Interviewer: The starting design is a 70-residue minibinder against a tail protein from a viral metagenome.

The target, possibly one domain of that protein, is: MADSIRNQILDAVIAALGAITAGATYNRTVNYVSEDLVHWEKLDKNKFDAAFPLDLSETDEQFALYSTATNDIKATLEIMVTYYIWSGVATTRQARGDAVRDVKKAILNDTTILGLVLDIRPMGTEPVVITDHYSVLEIRFEVDYLYDHTAGG

The starting binder is: SFEAFYEEKEKELEEAASIEELRAVQKQFFEYLAKAVAEDPDFFDSALGEISSFASNLKEQVEKLLEKSQ

Modelled complex:
Amino acid sequence: MADSIRNQILDAVIAALGAITAGATYNRTVNYVSEDLVHWEKLDKNKFDAAFPLDLSETDEQFALYSTATNDIKATLEIMVTYYIWSGVATTRQARGDAVRDVKKAILNDTTILGLVLDIRPMGTEPVVITDHYSVLEIRFEVDYLYDHTAGG
Amino acid sequence: SFEAFYEEKEKELEEAASIEELRAVQKQFFEYLAKAVAEDPDFFDSALGEISSFASNLKEQVEKLLEKSQ
Repeated sequence: MADSIRNQILDAVIAALGAITAGATYNRTVNYVSEDLVHWEKLDKNKFDAAFPLDLSETDEQFALYSTATNDIKATLEIMVTYYIWSGVATTRQARGDAVRDVKKAILNDTTILGLVLDIRPMGTEPVVITDHYSVLEIRFEVDYLYDHTAGG
Repeated sequence: SFEAFYEEKEKELEEAASIEELRAVQKQFFEYLAKAVAEDPDFFDSALGEISSFASNLKEQVEKLLEKSQ
């Protein structure tokens, strides 16, 4: 049984985040990606920057009935990337801006994600923790995808 | 060439009669891009205009067909 479209999208998001490496394309390096959120004070410092994608709310709209239609349900899935920055010196606005840009670039331009979804939209970013040494960001996206009612996803 | 491939795929989007056909075109287009980007990481940026146009056209064609089914 093949993975659901939803799970394939999340797998592609995880892969895209894990490929963020400082160089010509990105400003920062993501050293750790996990679906299992660890509190930022407890994460080993050598794992920063860290990214934690989470699938959130999903709404469905059925366009074609029952009969024999395929691709008859459009799902809109919210995805949140929780992103951790740590520094031995004070964390700055530039570090946060670079991280947001890197994550948006990686997610919005990933060819695997683009081949799975009907649309993907950035939905905003919030800094939820700012201390002398830590920044924790929540970077949100929505995706639209189609699936068959017979498959459930 | 990518230009010829892109033009063919745009035409196929416009001529598709079903969502299944549209998704097949989408798969073909992005599989091509994945291979091209694997060989040349700068390819995505060089083709950004075509990628953006394709994505917008795909969404438009899907929405047209969904409206008809309602």

How does it sit?

Designer: All the structures and binding effects here are computed, not measured. From binder helix 2, Ile19 and Arg23 meet target Asn71, Gln26 hydrogen-bonds to the target backbone at Leu114, Gly115 and Val117, and Phe30 rests on Leu114 and Gly115. From helix 3, Phe44 covers target Asn109, Thr111 and Leu114, Lys59 forms a salt bridge with target Asp119, and Val62 lies against target Leu118 and Leu146. Binder Leu66, Ser69 and Gln70 gather around target Phe63.

Interviewer: What happens with Q26L and L33T, both in helix 2?

Designer: Predicted affinity falls sharply. Leucine cannot make the side-chain hydrogen bonds of binder Gln26, while Leu33 only grazes target Thr111. The lost bonds are the likelier cause, but this design has no reliable placement on the target to inspect.

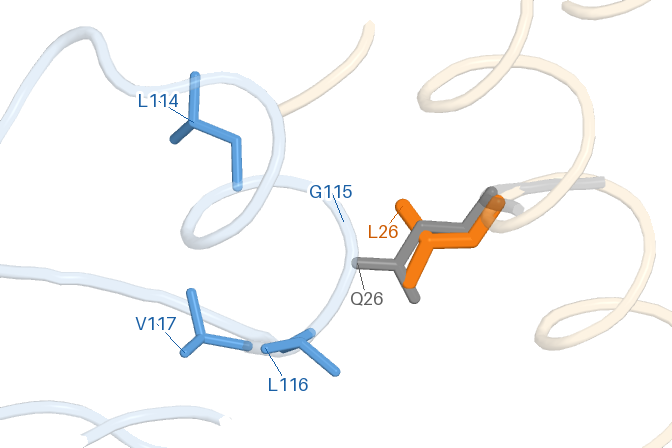
Q26L is overlaid on the earlier pose near target Leu114 to Val117, with the old side chain gray, the new one orange and target residues blue. Throughout, dashed lines are the polar contacts of just the one model drawn; the discussion ignores those that don't recur across predictions.

Interviewer: And R23F with L66Y?

Designer: That is a poorer predicted binder than the start. Binder Arg23 hydrogen-bonds to target Asn71 and the Leu146 backbone, whereas phenylalanine just brushes Gly115. Binder Tyr66 keeps the packing against target Phe63 and adds a bond to its backbone, and nearby contacts shift. Those gains apparently do not cover the losses.

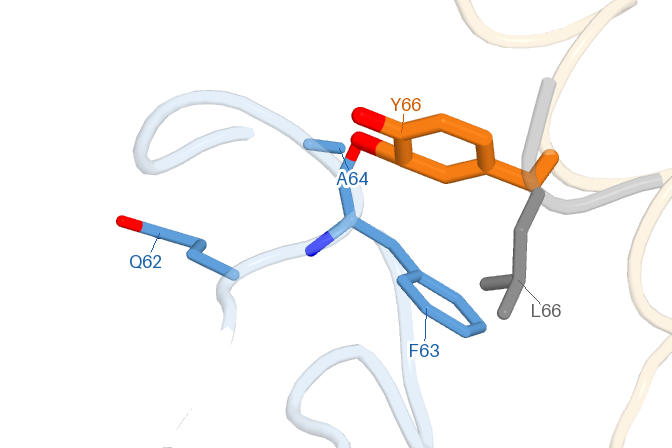
L66Y is shown beside target Gln62, Phe63 and Ala64.

Interviewer: What about E20S and Q26M?

Designer: They are predicted to weaken binding greatly, leaving no dependable pose. Binder Glu20, in helix 2, only skims target Thr70 and Asn71. Methionine is about as long as Gln26 but has no amide, which suggests that filling the space is not enough.

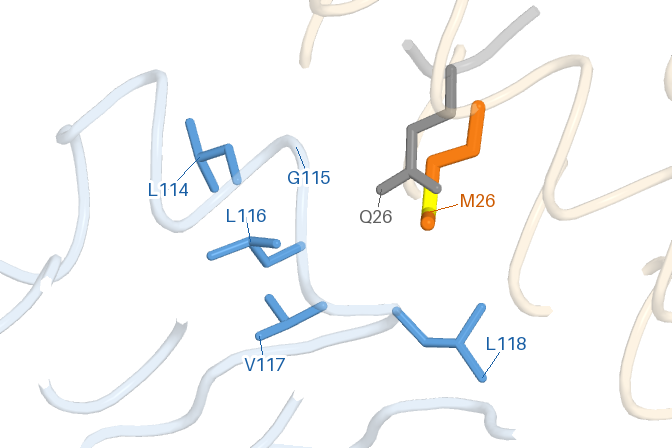
Q26M is shown with target Leu114 through Leu118.

Interviewer: How do A34G and L58F fare?

Designer: Predicted affinity rises, and this design becomes the incumbent, carrying both edits forward. In helix 3, binder Leu58 hardly reaches target Leu118, but the larger phenylalanine settles against it. Position 34, in helix 2, stays at the fringe of target Thr111, and binder Gln26 loses its bond to Gly115. Better hydrophobic cover of Leu118 is a plausible reason, though neither edit is tested alone.

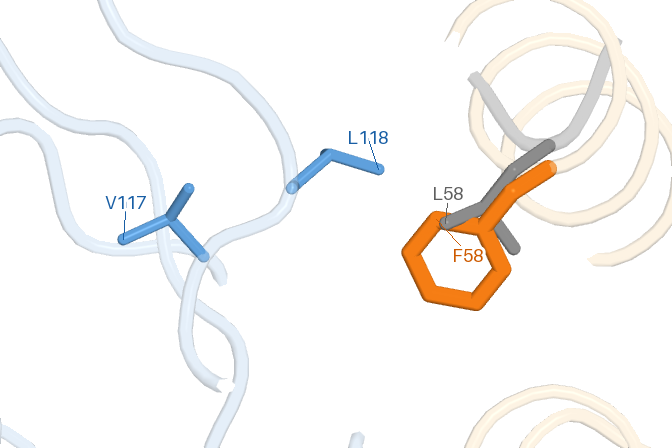
L58F is shown next to target Val117 and Leu118.

Interviewer: On that background, what do L22M and F30N do?

Designer: The result is expected to be a much weaker binder. In helix 2, Leu22 has no lasting target contact, but Phe30 lies across target Thr111, Leu114 and Gly115. Glycine leaves room for a broad ring to approach the target helix, and small, polar asparagine probably cannot replace that cover. No trustworthy pose emerges.

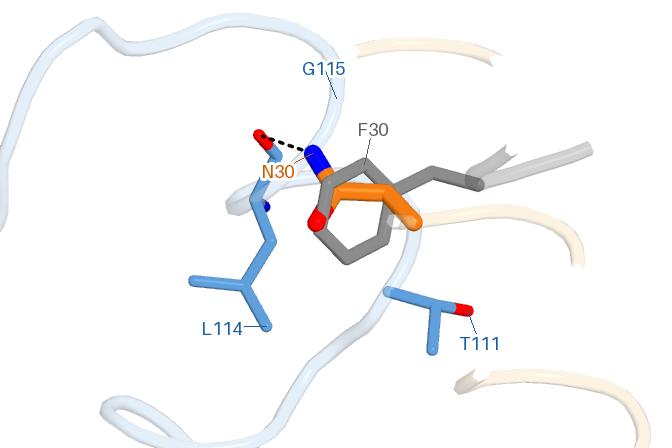
F30N is shown facing target Thr111, Leu114 and Gly115.

Interviewer: Suppose R23F is paired with K59Y.

Designer: The pair is computed to be highly unfavorable. It removes both the hydrogen-bonding group of binder Arg23 and the charge that Lys59 offers target Asp119. Neutral rings seem ill suited to those jobs, although their own contacts cannot be placed with confidence.

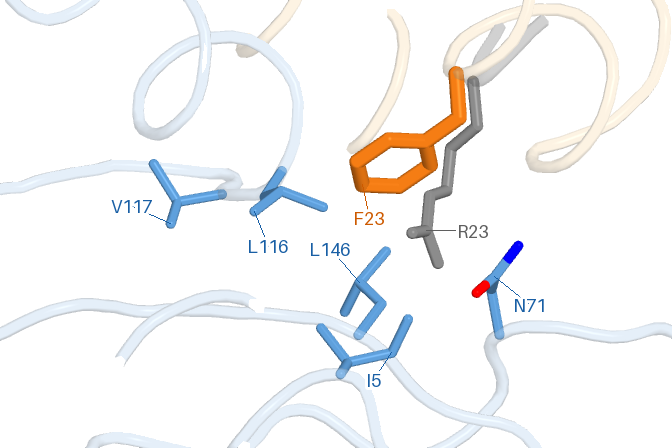
R23F is shown among target Ile5, Asn71, Leu116, Val117 and Leu146.

Interviewer: What about F30L with Q70L?

Designer: This is a far poorer predicted binder, with an uncertain placement. Binder Gln70, at the chain's end, only brushes target Phe63 in the incumbent. Leucine keeps position 30 hydrophobic but is smaller and lacks a flat face, so shape may matter there as well as greasiness.

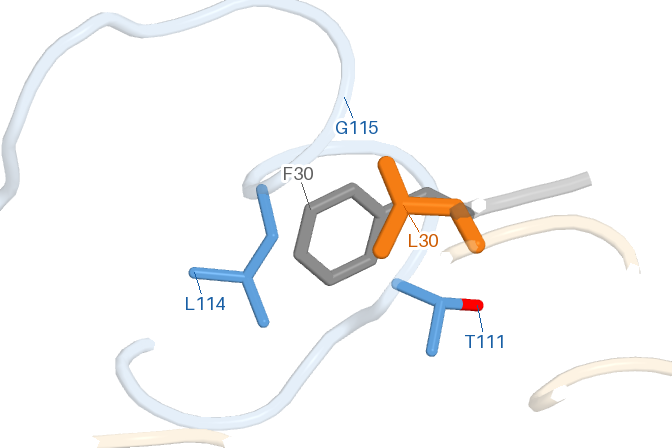
F30L is shown against target Thr111, Leu114 and Gly115.

Interviewer: And G34Q with K59E?

Designer: Predicted affinity drops steeply. Binder Gln34 gains packing against target Thr111, and Glu59 still touches target Leu118, but the salt bridge to Asp119 gives way to like charges close together. That repulsion probably outweighs the added contact.

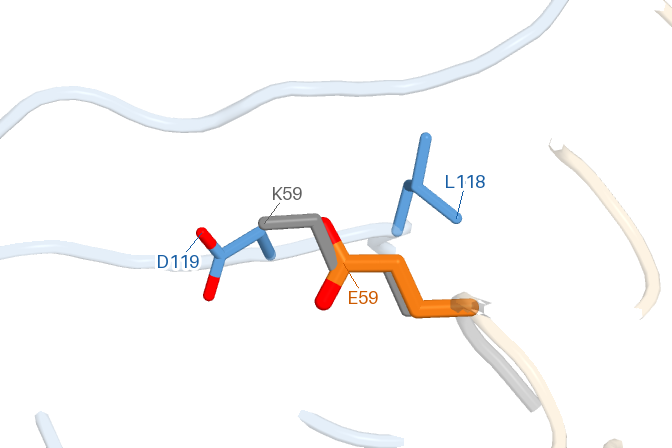
K59E is shown near target Leu118 and Asp119.

Interviewer: What comes of F44A and V62Y, in helix 3?

Designer: They are predicted to weaken binding severely. Alanine removes the ring covering target Asn109, Thr111 and Leu114, while tyrosine puts a bulky group where valine fits against target Leu118. A gap, crowding or both could be responsible, and without a credible pose the question stays open.

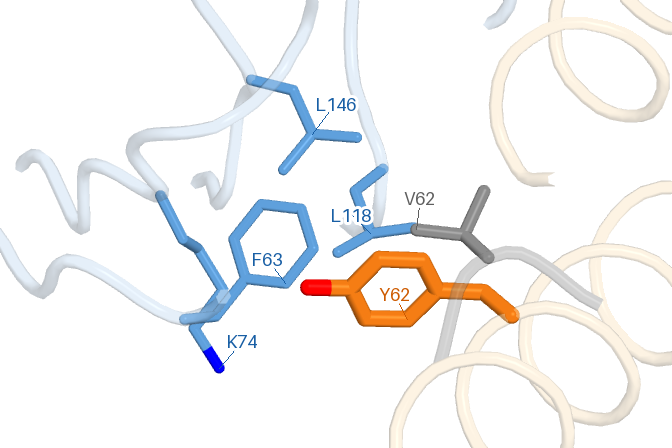
V62Y is shown with target Phe63, Lys74, Leu118 and Leu146.

Interviewer: How about Q26T and Q70E?

Designer: A much weaker binder is expected, and its position is unresolved. Threonine is polar, but probably too short to reach the target backbone at Leu114 and Val117 as Gln26 does. The other edit adds a charge where the binder has only a glancing contact with target Phe63.

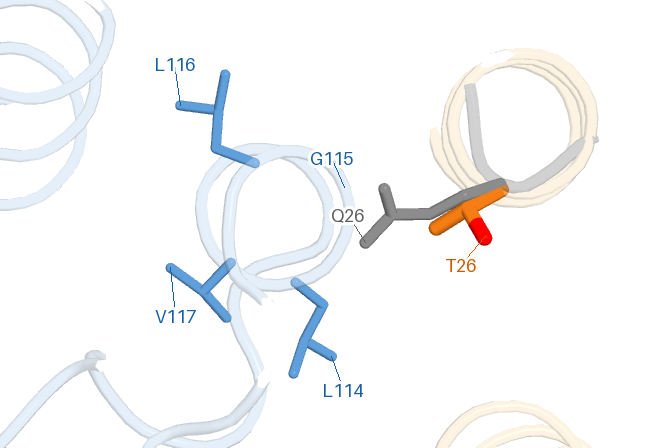
Q26T is overlaid on the earlier pose beside target Leu114 to Val117.

Interviewer: What if F44Y and F58Y each add a hydroxyl?

Designer: Predicted affinity falls. Binder Tyr58 still rests on target Leu118. Tyr44 touches and hydrogen-bonds to target Asn109, but loses the phenylalanine's packing with Thr111 and Leu114. The new bond may be a poor trade for that nonpolar contact, though either edit could contribute.

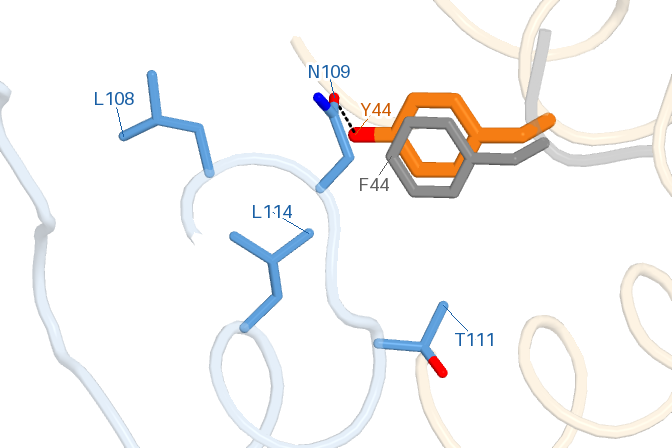
F44Y is shown by target Leu108, Asn109, Thr111 and Leu114.

Interviewer: And Q26I together with F30M?

Designer: That combination is computed to be very unfavorable, with no settled pose. Isoleucine has no amide for the target backbone, and methionine has no ring to lay over target Leu114 and Gly115. Helix 2 presumably loses neighboring holds at once.

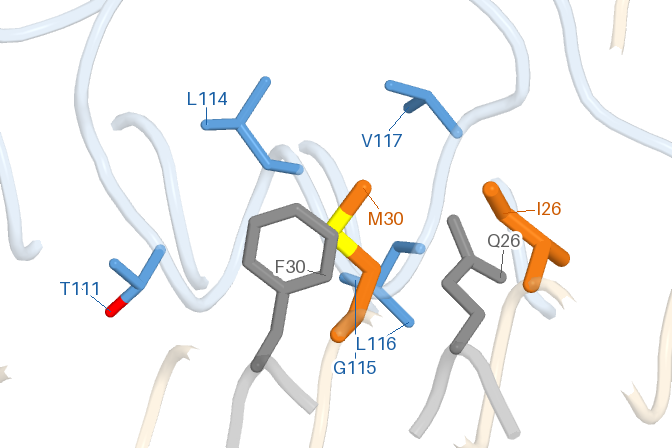
F30M and Q26I are shown with target Thr111 and Leu114 to Val117.

Interviewer: What do I19T and Q26F give?

Designer: They give a far poorer predicted binder. Threonine offers target Asn71 less packing surface than binder Ile19, and phenylalanine cannot reproduce the hydrogen bonds of Gln26. The new contacts are uncertain, but the result fits the other replacements at position 26, all of which lack the amide.

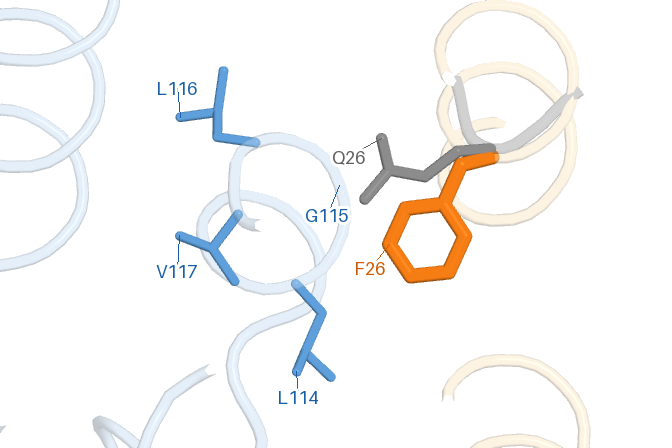
Q26F is overlaid on the earlier pose near target Leu114 to Val117.

Interviewer: How do A55R and S69A, in helix 3, compare with the incumbent?

Designer: They are predicted to strengthen binding, and both pass into the new incumbent. Binder Ala55 makes no consistent contact, whereas arginine reaches target Leu114 and forms a salt bridge with Asp119. Its long stem and charged tip suit these neighboring nonpolar and acidic residues. Binder position 69 stays peripheral, now grazing target Ala64 as well as Phe63. Arginine looks the likelier contributor, but its effect is not isolated.

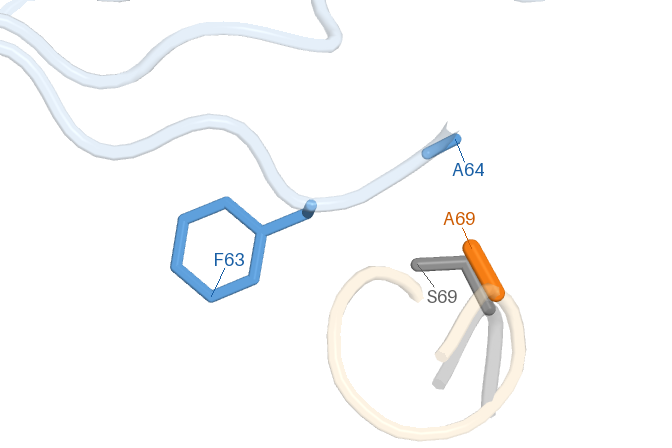
S69A is shown beside target Phe63 and Ala64.

Interviewer: From there, what about F30N with D42G?

Designer: Predicted affinity falls a long way, and no reliable pose remains. Binder Asp42 has no regular target contact, though glycine could loosen helix 3. Losing the Phe30 ring from target Thr111, Leu114 and Gly115 is the more direct suspect.

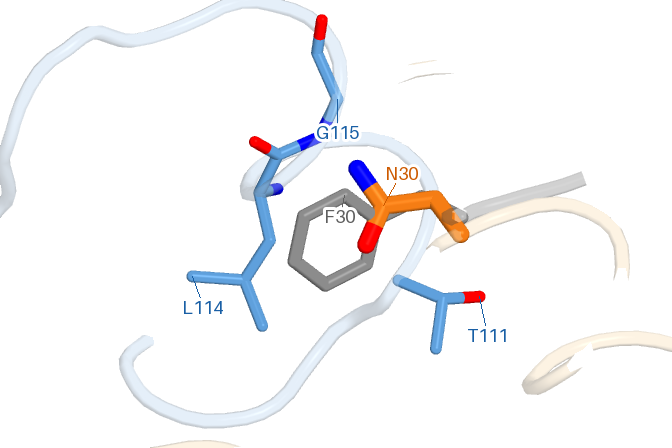
F30N is shown alongside target Thr111, Leu114 and Gly115.

Interviewer: And F30N with I19V?

Designer: This too is expected to be a far weaker binder, without a convincing placement. Valine modestly shortens the binder side chain next to target Asn71. F30N fares badly with each different partner, which points toward the missing ring as the shared cause.

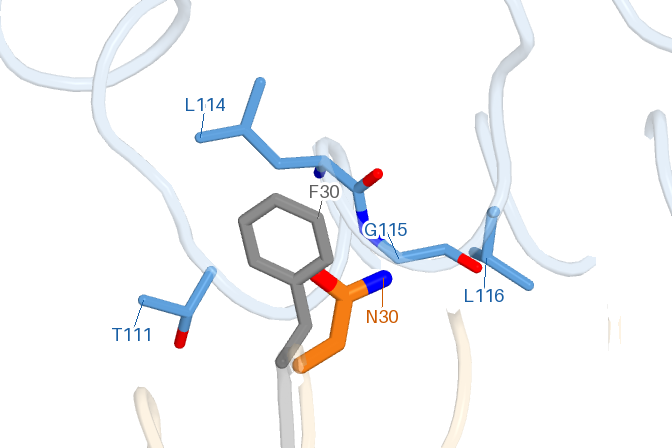
F30N is overlaid on the earlier pose with target Thr111, Leu114, Gly115 and Leu116.

Interviewer: Which design is best overall?

Designer: The one carrying A34G, A55R, L58F and S69A, a far better predicted binder than the start, with a confidently modelled interface.

Its sequence is: SFEAFYEEKEKELEEAASIEELRAVQKQFFEYLGKAVAEDPDFFDSALGEISSFRSNFKEQVEKLLEKAQ

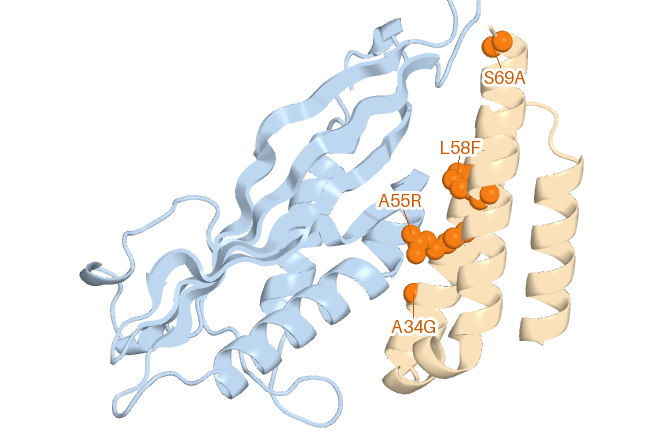
The whole final complex is shown with the target pale blue, the binder pale orange and side chains that differ from the start as orange spheres.

Interviewer: So what does this target want from a binder?

Designer: The edits come in pairs, so each position's role is an inference. In binder helix 2, the predictions favor glutamine at 26 to bond with the target backbone, phenylalanine at 30 over target Leu114 and Gly115, and arginine at 23 toward target Asn71 and Leu146. In helix 3, they favor phenylalanine at 44 against the target helix, hydrophobic Phe58 and Val62 around target Leu118, and long, positive side chains at 55 and 59 beside target Asp119. They argue against removing the amide at 26, shrinking the rings at 30 or 44 or making them more polar, putting aromatics in place of Arg23 or Lys59, and bringing a negative charge close to Asp119.